# Antibody Recognition of the C-Terminal Helix and Tail of a DUF1107 Domain

## Target Surface and Starting Interface

A tyrosine, second to last in the chain, was the only aromatic residue of the target at the site studied here. The target was a DUF1107 domain-containing protein, and the binder was an antibody Fv made of a heavy and a light variable domain. All structures and binding effects described below were computed, not measured.

Target sequence: MKIFQRYNPLQIAKYVKTLFKGRLYIKDVGAFEFDKGKVMLPRVKDKQHLSVMSEINRQVLRLQAEYN

Starting design: VH: QVQLVQSGAEVKKPGASVKVSCKASGYTSTDYLISWVRQAPGQGIEWMGWIIASEGLENYAQKVQGRVTMTTDRSTSTAYMDLRSLRSDDTAVYYCARRNASVRDGILYIDPKDVWGQGTTVTVSS VL: DVVMTQSPLSLPVTLGQPASISCRSSQSLLHSDGNNLLNWFQQRPGQSPRRLIYKASNRVSGVPDRFSGSGSGTDFTLKISRVEAEDVGFYYCMQTSSKPKTFGGGTKVEIK

In silico complex, binder last:
Amino acid sequence: MKIFQRYNPLQIAKYVKTLFKGRLYIKDVGAFEFDKGKVMLPRVKDKQHLSVMSEINRQVLRLQAEYN
Amino acid sequence: QVQLVQSGAEVKKPGASVKVSCKASGYTSTDYLISWVRQAPGQGIEWMGWIIASEGLENYAQKVQGRVTMTTDRSTSTAYMDLRSLRSDDTAVYYCARRNASVRDGILYIDPKDVWGQGTTVTVSS
Amino acid sequence: DVVMTQSPLSLPVTLGQPASISCRSSQSLLHSDGNNLLNWFQQRPGQSPRRLIYKASNRVSGVPDRFSGSGSGTDFTLKISRVEAEDVGFYYCMQTSSKPKTFGGGTKVEIK
């Protein structure tokens, strides 16, 4: 499981896209699962987890477009 | 067949702005990627940026970041590129290019086949 | 920025003969998914560009099979097996591995 000491959504999106499937932890936020190159719906559905999931997945889409 | 028709040639002074339009005809696609490039006289091609209509995602080349805005209007099937604070080295033919796009289960699919506008000559001179 | 260097700059060819255009990148274009993120475009005189090849070797639908792309990493080639009169114009490689997307300087193909 990769541990990110600070929130950097682009850096995290690159990791998620590259590894395609796994788990990660973000300090002061929590744990996330990702599959198919995107962050999955978190078990903890608070505003922070949902907002972080959405922003990371938005950056994944941006990265996919950049490589086309 | 899809065609892209761009707005007409423009002559501008340094410091002005230009807004180039790129209208698709024969198309009902709801999702697409529009890329903008330019070609200065006697020069090669320079990428300026792209926009994905349905996602509101855009990306600009660093060289024009802060001076360019790319938008789409789905109701008229028209894309726009607004370039501000014009300089003489912005003199070029500006092209739009369109590719079909879709997002399924978080994965972006972009058709390699592109359709290009005819080009818009922008001349920036004192 | 990734620099794309094309050679030759000018390529006079005899009608019906093969033509070969080289493109070299300043860094590898190989993506983690195994694809080389290199495209080839054609611009006929007075016309807009059009994509011929994507991911180094895949022909866009509707592009004649006399056009083929090859190469990997930093070295890429576009080949025209038998040049036709309609093939006159400029050819550009373009990388999408790193932002900004960058084009080569172009190769002019003309019939001698």

Residues were numbered sequentially along each chain. The site combined one face of a helix (Arg58, Leu61, Arg62, Ala65, Glu66 and Tyr67) with the terminal Asn68 and a loop carrying Lys36 and Lys38. In the starting model, the light chain held Tyr67 through His31, Leu37 and Thr96, while its Lys101 hydrogen-bonded to the backbone of Asn68. The heavy chain covered the helix: Trp50 lay against Arg62, Ala65 and Glu66, Leu57 against Arg58, Leu61 and Arg62, and Leu108 against Gln64 and Ala65. Heavy Asp105 formed a salt bridge with Lys36.

## Heavy CDR3 and the Light-Chain Contacts to the Tail

The first candidate carried heavy N100D. Asn100, in CDR3, had no lasting contact with the target. N100D was predicted to leave binding to the target unchanged, and the starting design was retained. Asp100 also made no lasting contact, although the neighbouring heavy Arg99 now packed against Asn68. The added negative charge probably mattered little because it met no target residue.

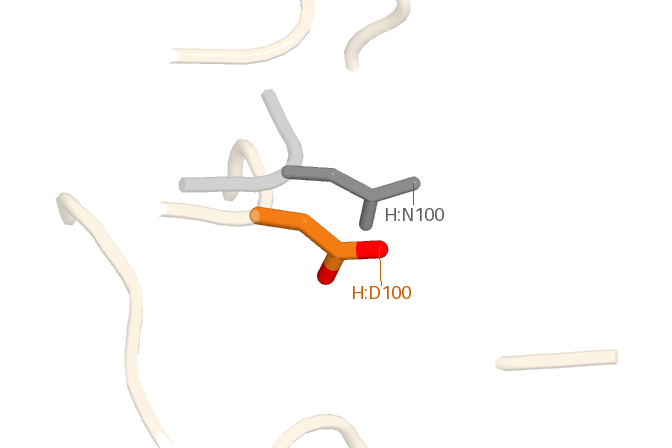
Heavy N100D, with the old side chain in gray and the new one in orange; no target residue, which would be blue, is close enough to be drawn. Throughout, dashed lines are the polar contacts of just the one model drawn; the discussion ignores those that don't recur across predictions.

The next candidate carried light T96I in CDR3. The Thr96 side chain hydrogen-bonded to the backbone of Tyr67 and packed on Tyr67 and Asn68. Modelled binding of the target after T96I remained comparable, and the mutation was not kept. Ile96 preserved the packing but lost the hydrogen bond, as expected for a side chain without a polar group. A new backbone hydrogen bond from heavy Glu55 to Arg58 may have offset that loss.

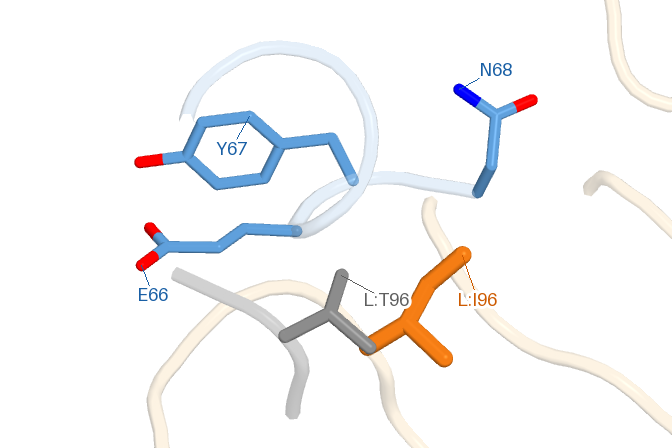
Light T96I beside Glu66, Tyr67 and Asn68 of the target.

Heavy I107M followed, also in CDR3, where Ile107 made only light contact with the target's Lys36 and Gln64. Carrying I107M, the complex was predicted to be as stable as the best design so far, which stood. Met107 kept those marginal contacts and added a similar one to Phe20. Exchanging one nonpolar side chain for another probably changed little here.

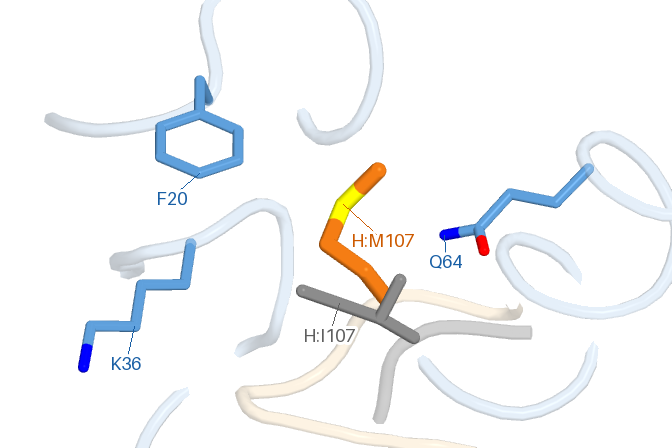
Heavy I107M beside Phe20, Lys36 and Gln64 of the target.

In light S97R, the mutated residue was a CDR3 serine that grazed Tyr67. With S97R, the complex was expected to stay intact as before, and Ser97 was retained. Arg97 touched Tyr67 just as lightly, so the longer, charged side chain apparently found no useful partner.

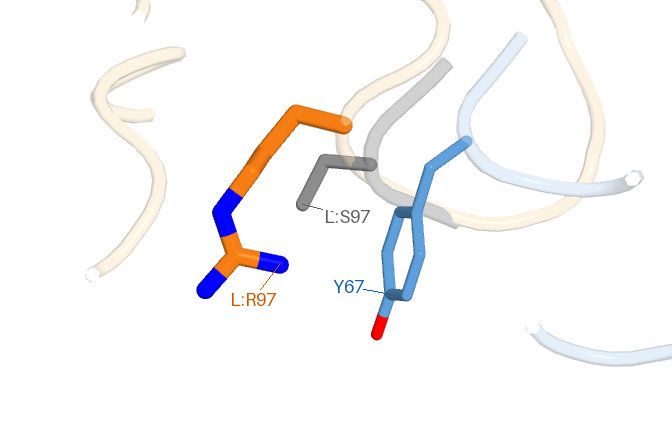
Light S97R beside Tyr67 of the target.

## Heavy CDR2 over the Helix

Heavy I52L altered a CDR2 residue that made slight contact with Ala65. I52L was predicted to strengthen binding to the target, and it was carried forward. Leu52 itself had no lasting contact in this model. Elsewhere, heavy Asp105 gained a backbone hydrogen bond to Lys38 while heavy Gly106 lost its own to Gln64. These contacts do not clearly explain the gain; the different branching of two equally sized side chains may have helped the loop to settle.

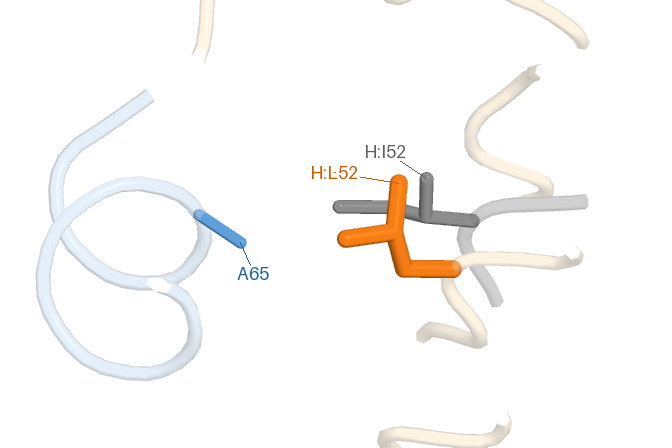
Heavy I52L beside Ala65 of the target.

Heavy E55Q was made on that improved design. Glu55 hydrogen-bonded through its backbone to Arg58 and packed on Leu61. Predicted binding after E55Q remained comparable, and Glu55 was kept. Gln55 still packed on Leu61, but the backbone hydrogen bond was absent. The negative charge near Arg58 therefore appeared to contribute little.

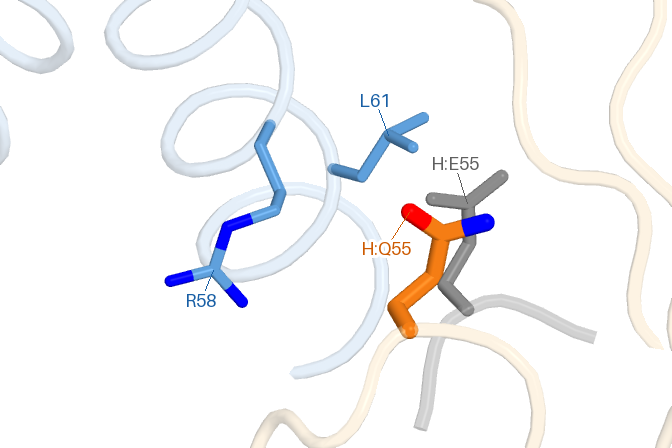
Heavy E55Q beside Arg58 and Leu61 of the target.

The following candidate, light K99W, changed a CDR3 lysine that packed on Glu66. Carrying K99W, the complex was predicted to be more stable than the best design so far, and Trp99 joined Leu52 in it. Trp99 also packed on Glu66, and heavy Gly56 gained a backbone hydrogen bond to Arg58. The broad aromatic surface of tryptophan probably more than made up for the lost positive charge.

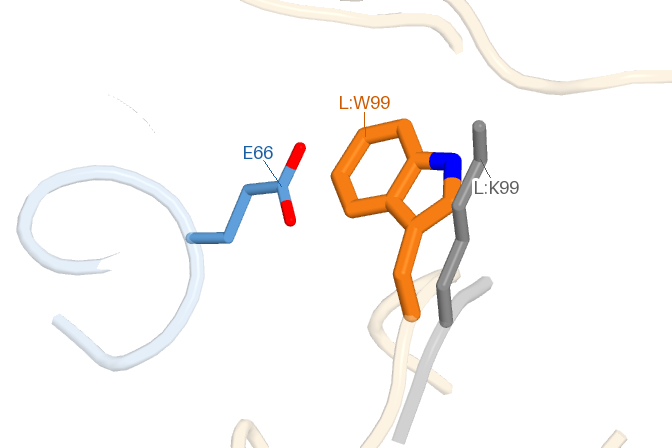
Light K99W beside Glu66 of the target.

Heavy L57F then changed the CDR2 leucine resting on Arg58, Leu61 and Arg62. Owing to L57F, the complex was expected to weaken, so Leu57 was kept. Phe57 still packed on both arginines but not on Leu61. Heavy Trp50 lost its packing on Arg62, and Glu55 and Gly56 lost their backbone hydrogen bonds to Arg58. The bulkier aromatic ring probably fitted this position less well and disturbed its neighbours.

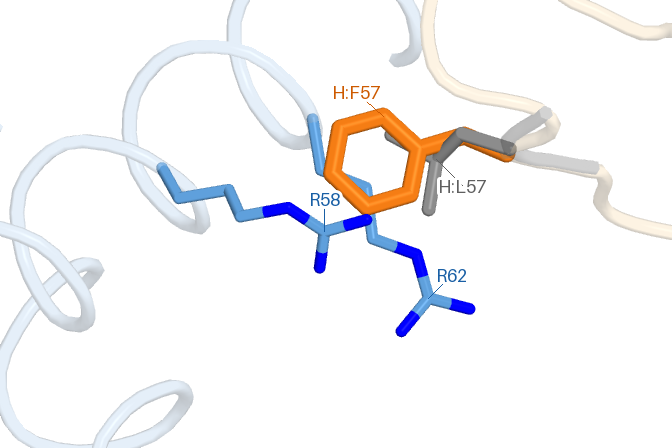
Heavy L57F beside Arg58 and Arg62 of the target, with the old binder laid onto the new pose.

## Heavy CDR3 and the Light-Chain Border

Position 107 of the heavy chain was changed again, this time as I107L. In the current model, Ile107 brushed against Lys36, Lys38, Leu61 and Gln64. I107L was predicted to strengthen binding to the target and was carried forward. Leu107 packed firmly on Lys38. Since methionine had made no difference here, the benefit probably came from the shape of leucine rather than from nonpolar character alone.

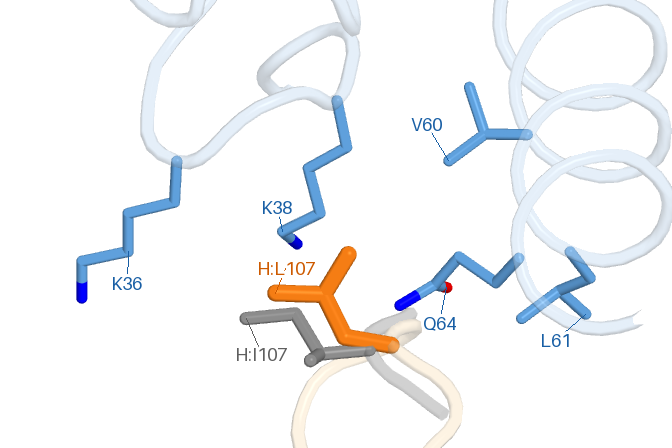
Heavy I107L beside Lys36, Lys38, Val60, Leu61 and Gln64 of the target.

Heavy Y109P, two residues along the same loop, replaced a tyrosine without lasting target contact. Modelled binding after Y109P deteriorated, and Tyr109 was retained. Pro109 made no lasting contact either, but its surroundings shifted. Heavy Leu33 gained packing on Ala65, Trp50 a hydrogen bond to Glu66 and Pro112 packing on Asn68. In exchange, Leu57 lost packing on Arg62, Asp105 its backbone hydrogen bond to Lys38 and Ile110 its packing on Asn68. The rigidity of proline probably reshaped the loop at a net cost.

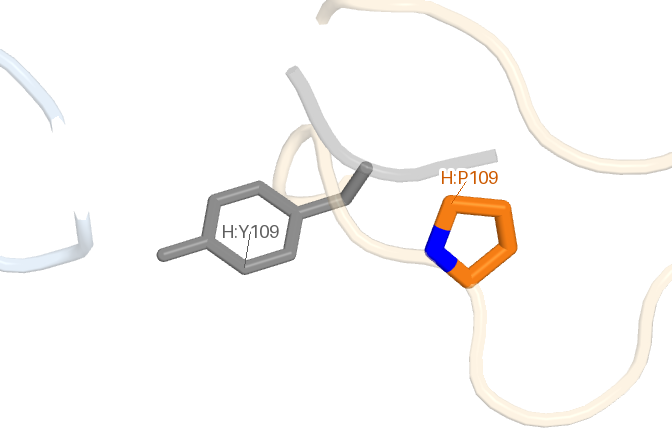
Heavy Y109P, with the old binder laid onto the new pose and no target residue close enough to be drawn.

Light K101R affected a CDR3 lysine that packed on Glu66 and hydrogen-bonded to the backbone of Asn68. Carrying K101R, the complex was predicted to be less stable than the best design so far, and Lys101 stayed. Yet Arg101 formed a salt bridge with Glu66 and hydrogen bonds to the backbone of Ala65, Glu66 and Asn68, and heavy Ile110 gained packing on Ala65. Light Ser32 lost its packing on Thr18. The contacts do not account for the decline.

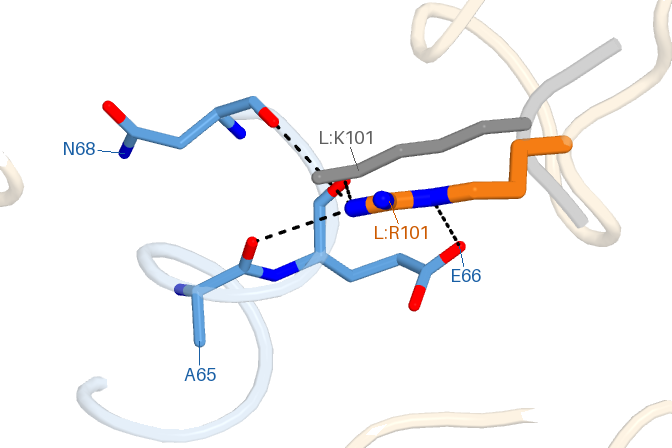
Light K101R beside Ala65, Glu66 and Asn68 of the target.

Light Y54F removed a hydroxyl group from a framework tyrosine that had no lasting target contact. With Y54F, the complex was expected to stay intact as before, and Tyr54 was retained. Phe54 also made no lasting contact, while heavy Leu57 lost its packing on Arg62. The hydroxyl group was apparently dispensable in this model.

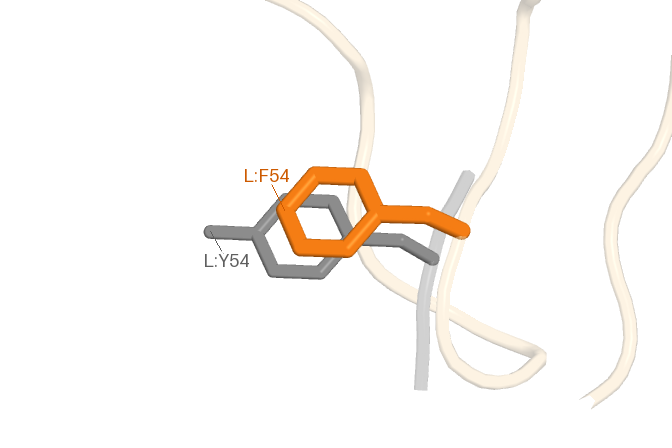
Light Y54F, with no target residue close enough to be drawn.

## The Helix Face and the Tyr67 Pocket

Heavy W50G concerned the CDR2 tryptophan lying across Arg62, Ala65 and Glu66. W50G was predicted to weaken binding to the target severely, and Trp50 was kept. Gly50 made no lasting contact. Heavy Asn59 gained a hydrogen bond to Arg62, but Gly56 lost its backbone hydrogen bond to Arg58 and light Ser32 its packing on Thr18. Glycine has no side chain to replace the large aromatic surface, which probably explains most of the loss.

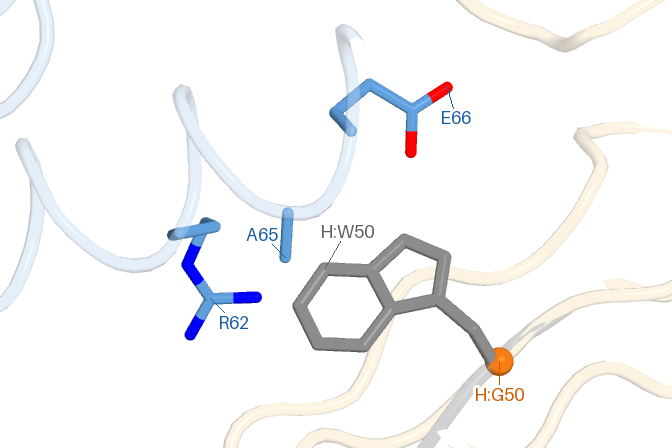
Heavy W50G beside Arg62, Ala65 and Glu66 of the target.

Heavy D31N neutralized a CDR1 aspartate that had no lasting contact with the target. Predicted binding after D31N remained comparable, and Asp31 was retained. Asn31 was likewise without lasting contact, although heavy Ile110 gained packing on Ala65. The charge at this position probably lay too far from the target to matter much.

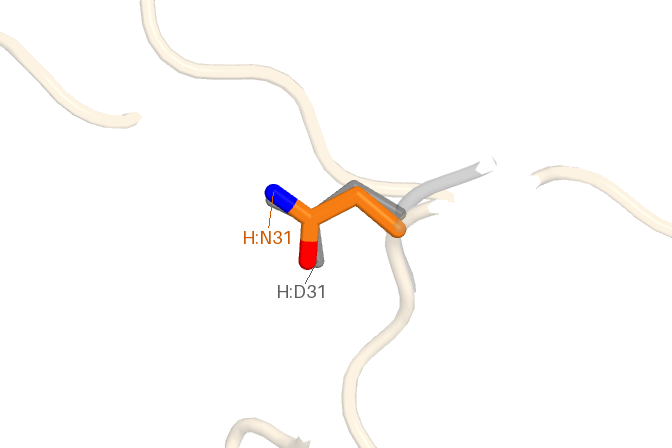
Heavy D31N, with no target residue close enough to be drawn.

Light T96S returned to the residue whose side chain hydrogen-bonded to the backbone of Tyr67 and packed on Tyr67 and Asn68. Carrying T96S, the complex was predicted to be as stable as the best design so far, and Thr96 was kept. Ser96 preserved the hydrogen bond and the packing on Tyr67 but not that on Asn68. The smaller side chain, still bearing a hydroxyl group, apparently sufficed.

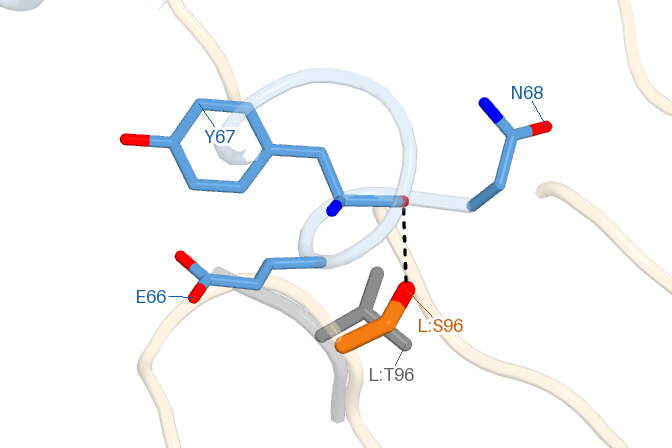
Light T96S beside Glu66, Tyr67 and Asn68 of the target.

## Changes across Both Chains

One candidate combined heavy E55Y + Y109P + K113F with light S97V. Glu55 hydrogen-bonded through its backbone to Arg58 and packed on Leu61; Ser97 grazed Tyr67; Tyr109 and Lys113 had no lasting target contact. Owing to the combination, the complex was expected to strengthen, and all four mutations were carried forward. Tyr55 kept both contacts of Glu55, whereas Pro109, Phe113 and Val97 made no lasting contact. Heavy Leu33 now packed on Ala65, Leu107 on Gln64, and Trp50 hydrogen-bonded to Glu66. Heavy Ile110 lost its packing on Asn68, and light Ser32 its packing on Thr18. Y109P alone had been unfavourable on the same background, so the benefit probably depended on its companions, but their individual shares remain unknown.

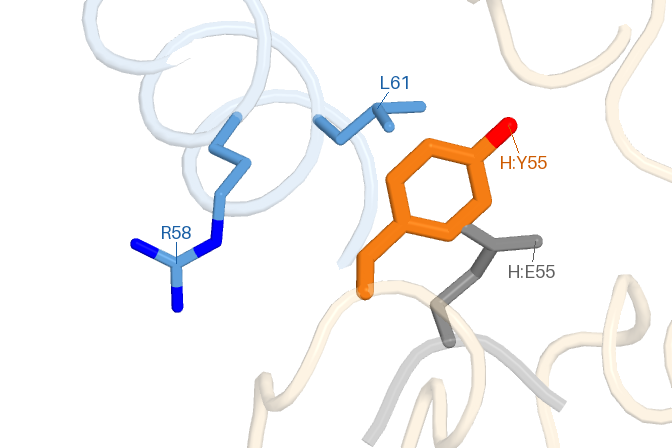
Heavy E55Y, from the combined candidate, beside Arg58 and Leu61 of the target.

Heavy R99M was tested on this combined design. Arg99, in CDR3, made marginal contact with Asn68. R99M was predicted to weaken binding to the target, and Arg99 was retained. Met99 touched Asn68 just as slightly, while light Tyr54 lost its packing there. Loss of the positive charge may have contributed, but the contacts explain the result only in part.

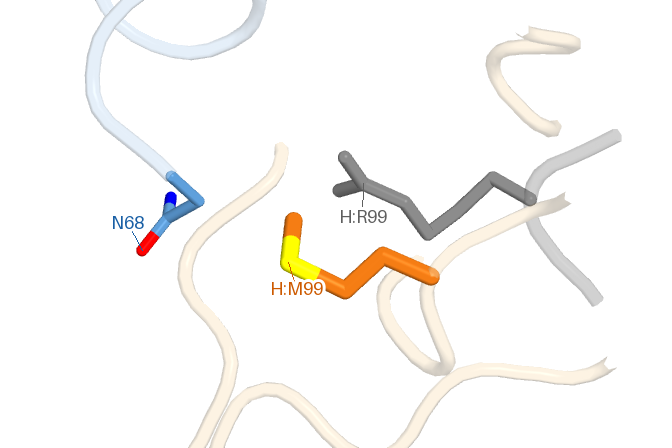
Heavy R99M beside Asn68 of the target.

## The Final Design

The best design overall was the combined candidate, which carried heavy I52L + E55Y + I107L + Y109P + K113F and light S97V + K99W. It was predicted to bind far better than the starting design, through a confidently modelled interface.

Final design: VH: QVQLVQSGAEVKKPGASVKVSCKASGYTSTDYLISWVRQAPGQGIEWMGWILASYGLENYAQKVQGRVTMTTDRSTSTAYMDLRSLRSDDTAVYYCARRNASVRDGLLPIDPFDVWGQGTTVTVSS VL: DVVMTQSPLSLPVTLGQPASISCRSSQSLLHSDGNNLLNWFQQRPGQSPRRLIYKASNRVSGVPDRFSGSGSGTDFTLKISRVEAEDVGFYYCMQTVSWPKTFGGGTKVEIK

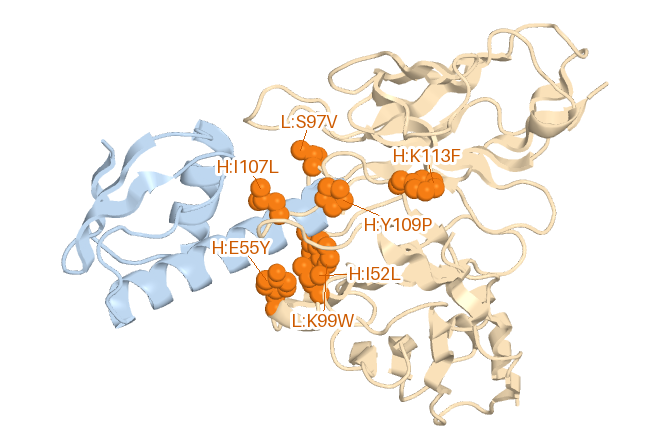
The whole final complex, with the target in pale blue, the binder in pale orange and the side chains that differ from the start shown as orange spheres.

## What This Target Favours in a Binder

The predictions favoured a broad nonpolar and aromatic heavy-chain surface over the helix. Position 50 mattered most among those tested: a large aromatic side chain covered Arg62, Ala65 and Glu66, and its removal was the most damaging change. At position 57, leucine was preferred to bulkier phenylalanine. Leucine was also preferred to isoleucine at 52 and 107, and at 107 methionine offered no advantage over isoleucine.

Position 55 tolerated glutamine in place of glutamate. Tyrosine there belonged to the successful combination, but its own effect was not isolated. The same caution applies to heavy Phe113 and light Val97. Proline at heavy 109 was unfavourable alone and acceptable only alongside those changes.

On the light chain, the predictions favoured tryptophan at 99 against Glu66, and lysine rather than arginine at 101, despite the extra polar contacts of arginine. Around Tyr67, the final model placed His31, Asp33, Asn35, Leu37, Lys55 and Thr96, a mixed polar and nonpolar pocket. Of these, only position 96 was varied, and it accepted both serine and isoleucine.

The predictions therefore advise against stripping the aromatic surface at heavy 50, enlarging heavy 57 or replacing heavy Arg99 with methionine. They also suggest that added contacts alone are a poor guide, as light K101R showed.